# Reviewing a minibinder against the pyrophosphatase PpaX

The binder covered a surface of PpaX, a pyrophosphatase from Acidaminococcaceae, built from several loops and the helices beside them. Prolines and other nonpolar side chains lay across this surface, with charged residues among and around them.

Target sequence: MIKGIIFDFDGTLANTLPVIFACYDYSTEKVLGKKADRAPFIETFGLPLKICLTKVFGEETGSRICDEYRAYQELHHDELIQSFPKVKETLEQLQQMQIPMAVVTSKTTATCLRGARCLGIDNYFVTVIGSDIVKHPKPDAEPTRMALERLGMRPEETLCVGDAPFDIMSGKAAGCLTAAVKYTQVDAERFKSPATPDYWLTDLEDLILLVGEGTRRYQHY

Starting binder, a helical design of 88 residues: VTEALYEQAQRARDDPLLYYLILMKMYWVENGGPDVEIFDGAYESAEKAAKEEGISVSDFLRREYERIEDPELREILEYLIEMAEEEE

Here is the predicted structure of the unmutated complex.
């Protein structure tokens, strides 16, 4: 029986792609006079922004685009970040069911809290474990174990939910149950052993059926 | 493959730069590209180590480049060196 939940943030609760593409479109239009094709930029994802843009546009032009991108992002990040569908409603329902919840994220704690506040979901979490407060980030068990301790939860009664193999690996290493979400752009083939989740969620509302006893609010008669 | 890399990362837990480089390799294999937050962690580990030795971040990273033989880890190190030289 699942009695607590640990979430990843980006790609699970928060959708940051609208921010990234708005900043890219703006900055390329400002420097180049027109919006650049996104495909070459997407191929560099994961590198620091300046390196991504200098690989695509060269040192001088890429640096100018990077400066404009960062300036636009600073002004507009909070209005562009979105939650995935049904996230807030699901978190509200889980809280009403008295399911304690935490976040384990690769972002810093402060950055994650800023995003959660912008989305209006910061009040649902007992704790947020960012990369800045652990020695070994996901896929290591450390951040998940820290979240378990702060929740006061046993691993075998806790579900770790994420959109990446690292989330599943961290959860399994801590002894938790694991779920991967399908509603972000995730290649299920990448979730082979040791990252095979116990559950797949079509949307976050599927958690309502998994947690506690599925008839809890109507049981006991 | 991924299981072998996970074991390799666990063996490197006391070498923060190497740990993050192995994590980046794992992520790259799974997703077809690097991860900026793991990349940032690797760079911060190098900054800390360089400061403790009293050398530049780029000098520290170039020394690690000579020591590390894995071509994929060396490629990640090249990106880190590029970043360090731009900051300096």
């Amino acid at each position: 029986m699942i009695k607590g939940i640990i979430f990843d943030f980006d790609g699970t609760l928060a959708n940051t792609l609208p921010v990234i593409f708005a900043c890219y479109d703006y900055s390329t239009e400002k420097v180049l006079g027109k919006k650049a094709d996104r495909a070459p930029f997407i191929e560099t994802f994961g590198l620091p922004l300046k390196i991504c843009l200098t690989k695509v546009f060269g040192e001088e032009t890429g640096s100018r685009i990077c400066d404009e991108y960062r300036a636009y992002q600073e002004l507009h990040h909070d209005e562009l970040i979105q939650s995935f569908p049904k996230v807030k409603e699901t978190l509200e329902q889980l809280q009403q069911m008295q399911i304690p919840m935490a976040v384990v994220t690769s972002k810093t704690t402060a950055t994650c809290l800023r995003g959660a506040r912008c989305l209006g979901i910061d009040n649902y979490f007992v704790t947020v474990i960012g990369s800045d407060i652990v020695k070994h980030p996901k896929p290591d068990a450390e951040p998940t174990r820290m979240a378990l301790e702060r929740l006061g939860m046993r691993p075998e009664e806790t579900l770790c939910v994420g959109d990446a193999p690292f989330d599943i690996m961290s959860g399994k290493a801590a002894g938790c149950l694991t779920a991967a979400v399908k509603y972000t752009q995730v290649d299920a083939e990448r979730f082979k052993s040791p990252a095979t989740p116990d559950y797949w969620l079509t949307d976050l509302e599927d958690l309502i059926l998994l947690v506690g006893e599925g008839t809890r609010r109507y049981q006991h008669y | 493959v991924t299981e072998a890399l996970y074991e390799q990362a666990q063996r490197a837990r006391d070498d923060p730069l190497l740990y993050y480089l192995i994590l980046m390799k794992m992520y790259w294999v799974e997703n077809g590209g690097p991860d900026v937050e793991i990349f940032d962690g690797a760079y911060e580990s190098a900054e800390k180590a360089a400061k403790e030795e009293g050398i530049s971040v780029s000098d520290f990273l170039r020394r690690e480049y000579e020591r590390i033989e894995d071509p994929e880890l060396r490629e990640i190190l090249e990106y880190l060196i590029e970043m360090a030289e731009e900051e300096e």

One part of the site was the target's loop from Phe45 to Pro48 and the helix that follows it, with Ser106 and Lys107 nearby. Another took in the loop from His136 to Asp140, the helical residues Pro165, Phe166 and Met169, and the stretch around Arg190 and Pro194. All structures and outcomes here came from computation, and none was measured experimentally.

## 1. Met26→Glu and Tyr79→Phe

Met26→Glu with Tyr79→Phe ranked lower than the starting design, which remained the running best. Binder Met26, in helix 2, had rested against target Phe166, and binder Tyr79, in helix 5, against target Leu47. The variant could not be placed reliably, so its contacts were unknown. A carboxylate is a poor partner for a phenyl face, which made Glu26 a plausible cause, but the missing hydroxyl at position 79 could also have mattered.

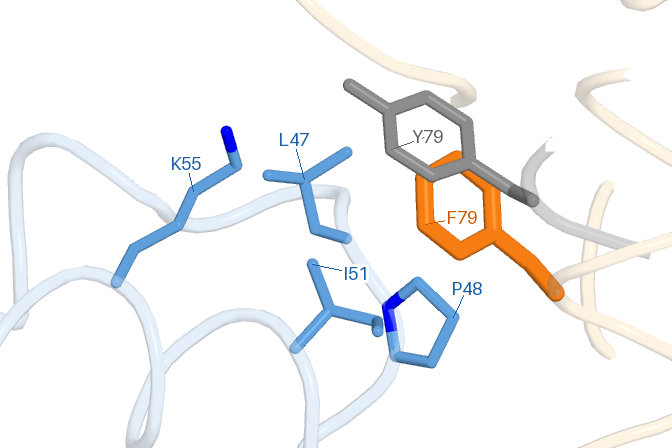
Tyr79→Phe near target Leu47, Pro48, Ile51 and Lys55, with the old side chain gray, the new one orange and target residues blue. Here and below, any dashes link polar atoms that lie close in one sampled model; only those that persist from model to model count as bonds in the text.

## 2. Tyr20→Ile and Glu37→Trp

Together, Tyr20→Ile and Glu37→Trp were computed to be unfavorable. Binder Tyr20 had lain against target Pro137. Binder Glu37, in helix 3, had touched target Ser106 and formed a salt bridge with Lys107, although it also sat near the like-charged Asp10. No dependable binding mode emerged. Removing a ring from the proline and putting a bulky indole in a polar spot were both possible costs.

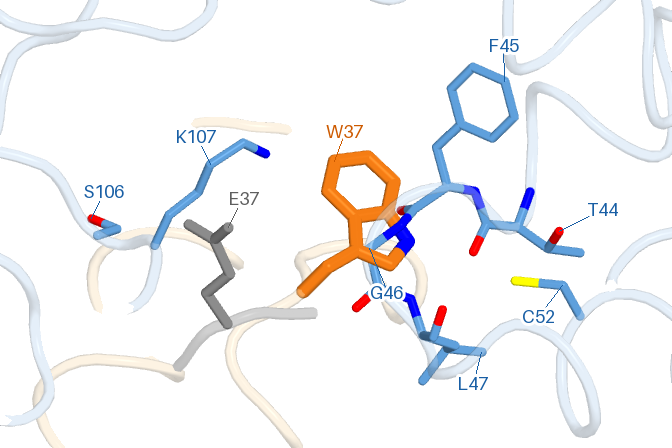
Glu37→Trp, overlaid on the earlier design's pose, near target Gly46, Leu47, Ser106 and Lys107.

## 3. Glu30→Lys and Tyr79→Phe

Pairing Glu30→Lys with Tyr79→Phe gave a predicted loss. Binder Glu30, in helix 2, had contacted target Pro165 and Arg190, with a backbone hydrogen bond to the arginine. The variant's placement was uncertain. Lysine may have been repelled by Arg190, but this step shared Phe79 with step 1, so the change beside target Leu47 was also suspect.

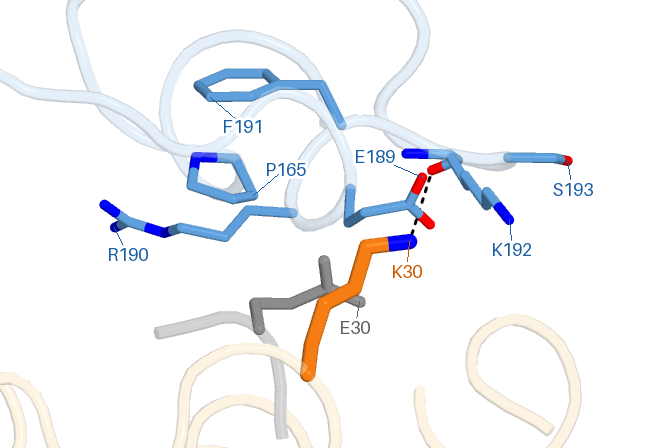
Glu30→Lys near target Pro165, Glu189 and Arg190.

## 4. Leu23→Gln and Glu30→Arg

The variant carrying Leu23→Gln and Glu30→Arg also ranked lower. Binder Leu23 had nestled against target Pro137 and Pro139, whose rings offer no hydrogen-bonding partner for a glutamine amide. Arg30 again introduced a positive charge where the binder had met target Arg190. Either might have hurt, and the model gave no trustworthy arrangement to distinguish them.

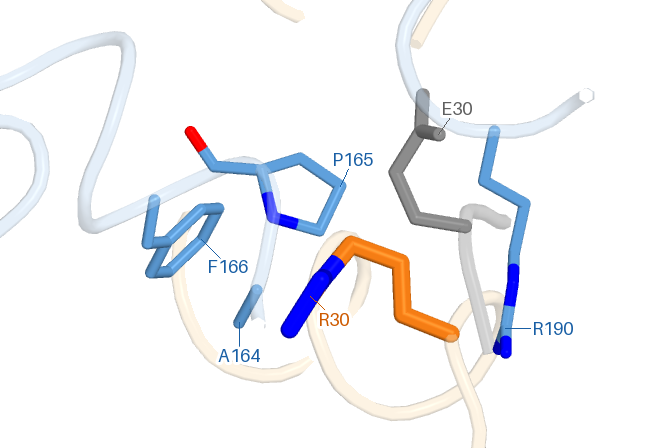
Glu30→Arg, overlaid on the earlier design's pose, near target Pro165, Phe166 and Arg190.

## 5. Val1→Ser and Tyr27→Trp

Val1→Ser and Tyr27→Trp brought a predicted gain, and both passed into the running best. Binder Tyr27 had touched target Phe166, whereas Trp27 kept that contact and reached Ala164 too. The broader indole probably covered this nonpolar patch more fully. Binder position 1 made no lasting contact in either form, so tryptophan was the likelier contributor, though it was not tested alone. Elsewhere, binder Glu82 no longer sat close to the like-charged target Glu59.

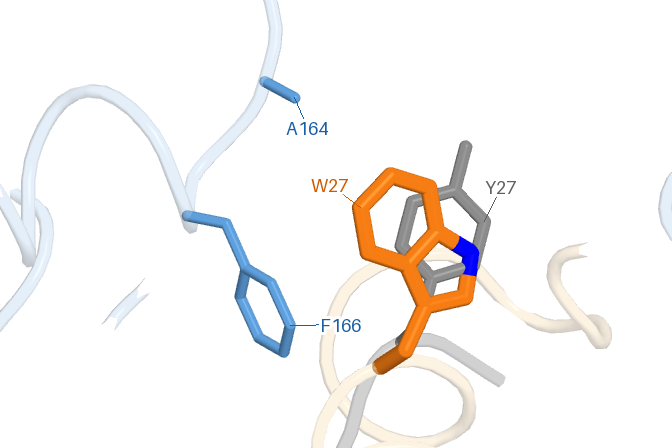
Tyr27→Trp beside target Ala164 and Phe166.

## 6. Glu3→Asp

On its own, Glu3→Asp was computed to be unfavorable. In the running best, binder Glu3 in helix 1 hydrogen-bonded to target Ser193 and leaned on Pro194. Asp3 only grazed them. Since the charge was unchanged, the shorter reach of aspartate was the probable explanation.

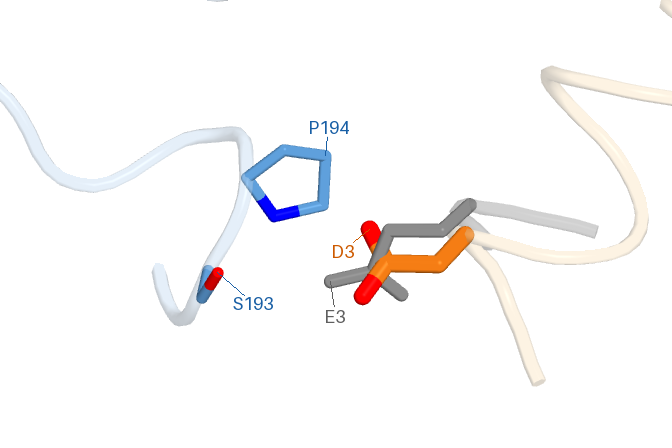
Glu3→Asp beside target Ser193 and Pro194.

## 7. Tyr19→Ile and Glu30→Ala

A large predicted loss followed Tyr19→Ile and Glu30→Ala. Binder Tyr19 had sat against target His136 and Pro137, and binder Glu30 against Pro165. The variant had no reliable docked position. Both replacements were smaller and may have left target surface uncovered, and isoleucine also lacked the flat face that suits histidine and proline rings.

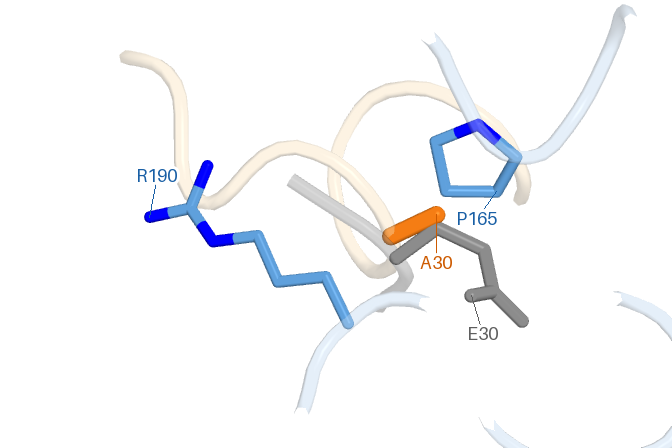
Glu30→Ala, overlaid on the earlier design's pose, near target Pro165 and Arg190.

## 8. Lys25→Leu and Trp27→Tyr

With Lys25→Leu and Trp27→Tyr, the design ranked far lower. Restoring the binder's tyrosine kept the contact with target Phe166 but gave up Ala164, mirroring step 5. Binder position 25 had no persistent target contact before or after. The two steps together pointed to tryptophan at position 27, although Leu25 could have affected the binder's own structure.

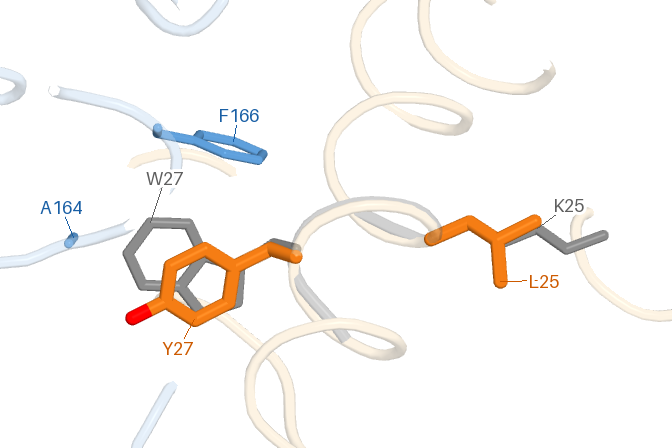
Trp27→Tyr and Lys25→Leu, shown with target Ala164 and Phe166.

## 9. Ile38→Val

The single change Ile38→Val was computed to be strongly unfavorable. Binder Ile38, in helix 3, only brushed target Phe166 in the running best, yet the valine variant could not be positioned with confidence. So light a contact did not explain the size of the loss. The extra carbon may have supported packing within the binder.

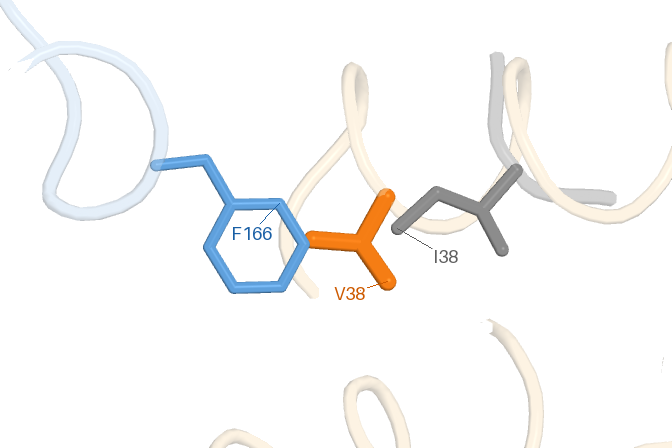
Ile38→Val near target Phe166.

## 10. Thr2→Val and Val36→Lys

Thr2→Val with Val36→Lys left the ranking essentially unchanged, and neither was kept. Binder position 2 lost target Met169 but retained Pro194. Binder Lys36 gave up valine's contacts with target Leu47 and Pro48, while still touching Gly46 and keeping the hydrogen bond between their backbones. Binder Glu86 gained packing against target Lys50. The backbone bond, which needs no particular side chain, may have been what mattered most at position 36.

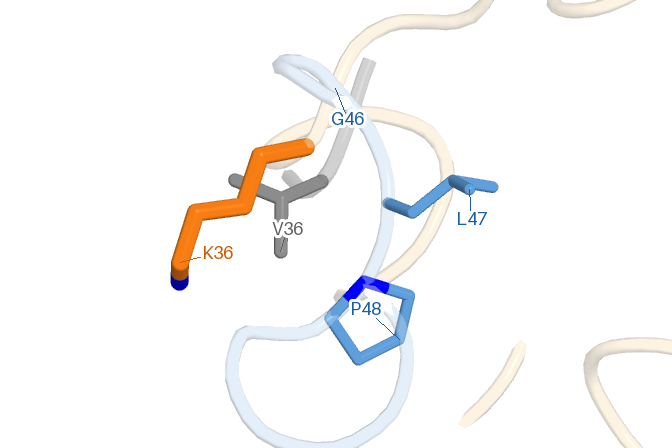
Val36→Lys beside target Gly46, Leu47 and Pro48.

## 11. Leu23→Phe

Leu23→Phe produced a large predicted loss. Both binder side chains lay against target Pro139, so the contacts alone did not account for it. One possibility was that the larger, rigid ring fitted poorly between helix 2 and the target loop, despite its suitably nonpolar character.

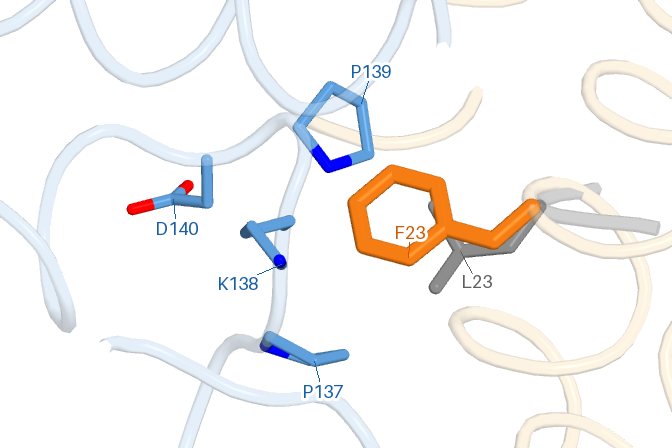
Leu23→Phe beside the target loop from Pro137 to Asp140.

## 12. Tyr6→Met and Glu37→Asp

The combination of Tyr6→Met and Glu37→Asp ranked higher and became the running best. In helix 1 of the binder, Met6 kept tyrosine's contact with target Met169 but lost Pro139. Binder Asp37 still touched target Ser106 and now lay near the like-charged Asp10. Elsewhere, binder Glu86 gained packing on target Lys50, binder Gln10 lost its hydrogen bond to target Asp140, and binder Glu82 came near target Glu59 again. These mixed shifts did not explain the gain, and neither change could be credited alone.

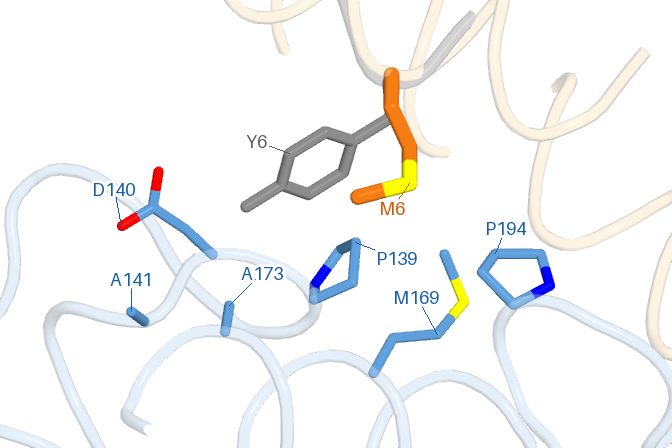
Tyr6→Met near target Pro139, Asp140, Met169 and Ala173.

## 13. Arg13→Val and Phe39→His

Arg13→Val and Phe39→His were computed to be highly unfavorable together. From a binder loop, Arg13 had packed against and hydrogen-bonded to target His136, and formed a salt bridge with Asp140. Binder Phe39 had covered target Leu47 and Pro48. The variant's placement was unresolved. Valine could not supply arginine's polar bonds, and histidine was more polar than the residue it replaced, so both parts of the site may have suffered.

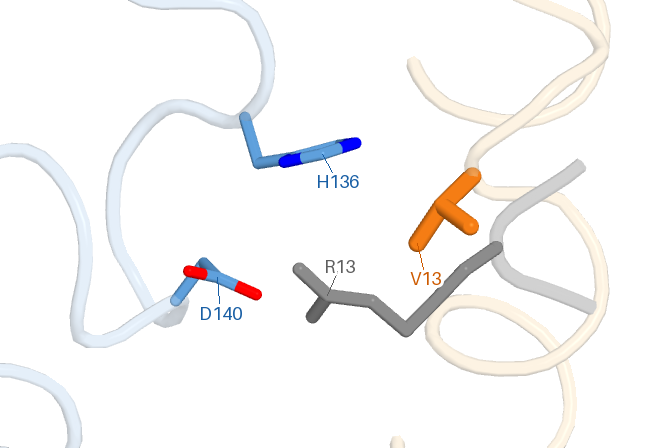
Arg13→Val near target His136 and Asp140.

## 14. Glu30→Met

Glu30→Met alone gave a large predicted gain and was carried forward. Binder Glu30 had touched only target Pro165 in the running best, while Met30 spread across Pro165, Phe166 and Met169. Neighboring binder Asn31 gained contact with target Arg190. A long, flexible, nonpolar side chain apparently suited this patch. That reading also fitted the earlier variants, since lysine and arginine were charged and alanine was short, though each had come with another change.

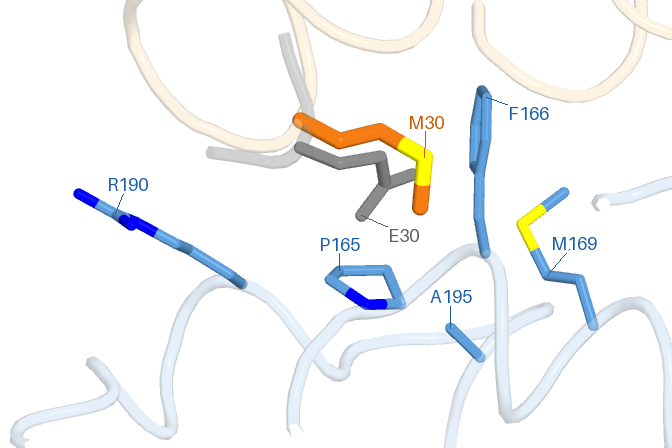
Glu30→Met among target Pro165, Phe166, Met169 and Arg190.

## 15. Val36→Ser

Val36→Ser was computed to be roughly neutral and was not kept. Like valine, binder Ser36 touched target Gly46 and preserved the hydrogen bond between their backbones. Taken with step 10, this suggested that the main chain did most of the work there.

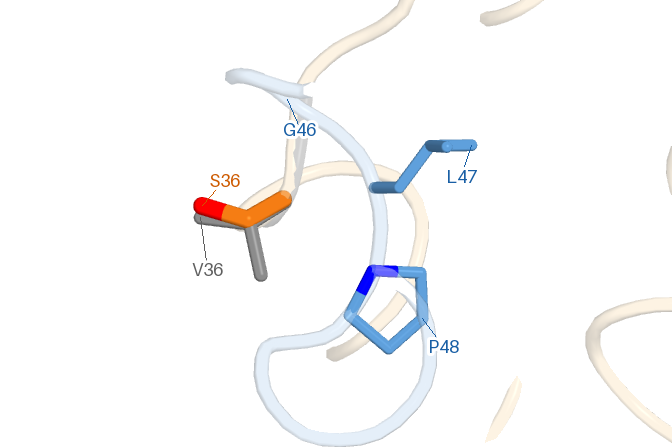
Val36→Ser beside target Gly46, Leu47 and Pro48.

## The best design

The design from step 14 was the best overall. It ranked far higher than the start and had a confidently predicted interface, carrying Val1→Ser, Tyr6→Met, Tyr27→Trp, Glu30→Met and Glu37→Asp.

Final binder sequence: STEALMEQAQRARDDPLLYYLILMKMWWVMNGGPDVDIFDGAYESAEKAAKEEGISVSDFLRREYERIEDPELREILEYLIEMAEEEE

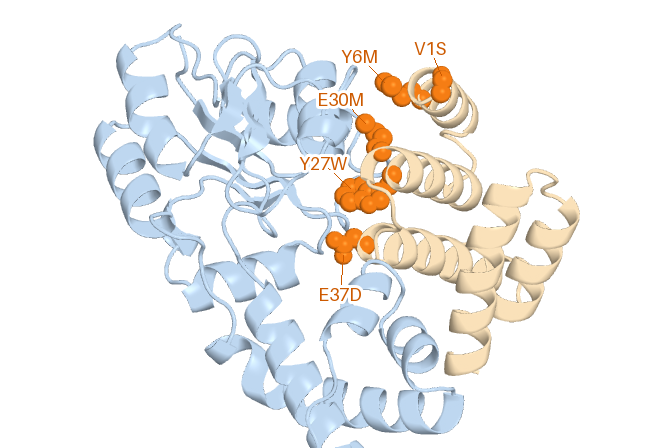
The final complex, with the target pale blue, the binder pale orange and side chains that differ from the start as orange spheres.

## What this target wants from a binder

The predictions favored nonpolar coverage of target Ala164, Pro165, Phe166 and Met169. Binder Met30 had the clearest support, followed by Trp27, with Met26 and Met6 completing the patch. Along the target loop from His136 to Asp140, they favored keeping the binder's aromatic Tyr19 and Tyr20, the moderately sized Leu23, and Arg13 with its hydrogen bonds and salt bridge. Of these, only position 23 was tested alone.

Across the site, the final model placed binder Phe39, Tyr79 and Met83 over target Leu47 and Pro48, and paired binder Asp37 with target Lys107 and binder Glu86 with target Arg70. Binder position 36 tolerated varied side chains while its backbone stayed bonded to target Gly46.

The predictions argued most directly against shortening binder Glu3 or Ile38 and against enlarging Leu23 to phenylalanine. They also disfavored charged or polar groups on the nonpolar patches and the loss of rings beside target Pro137, though that evidence came largely from paired changes.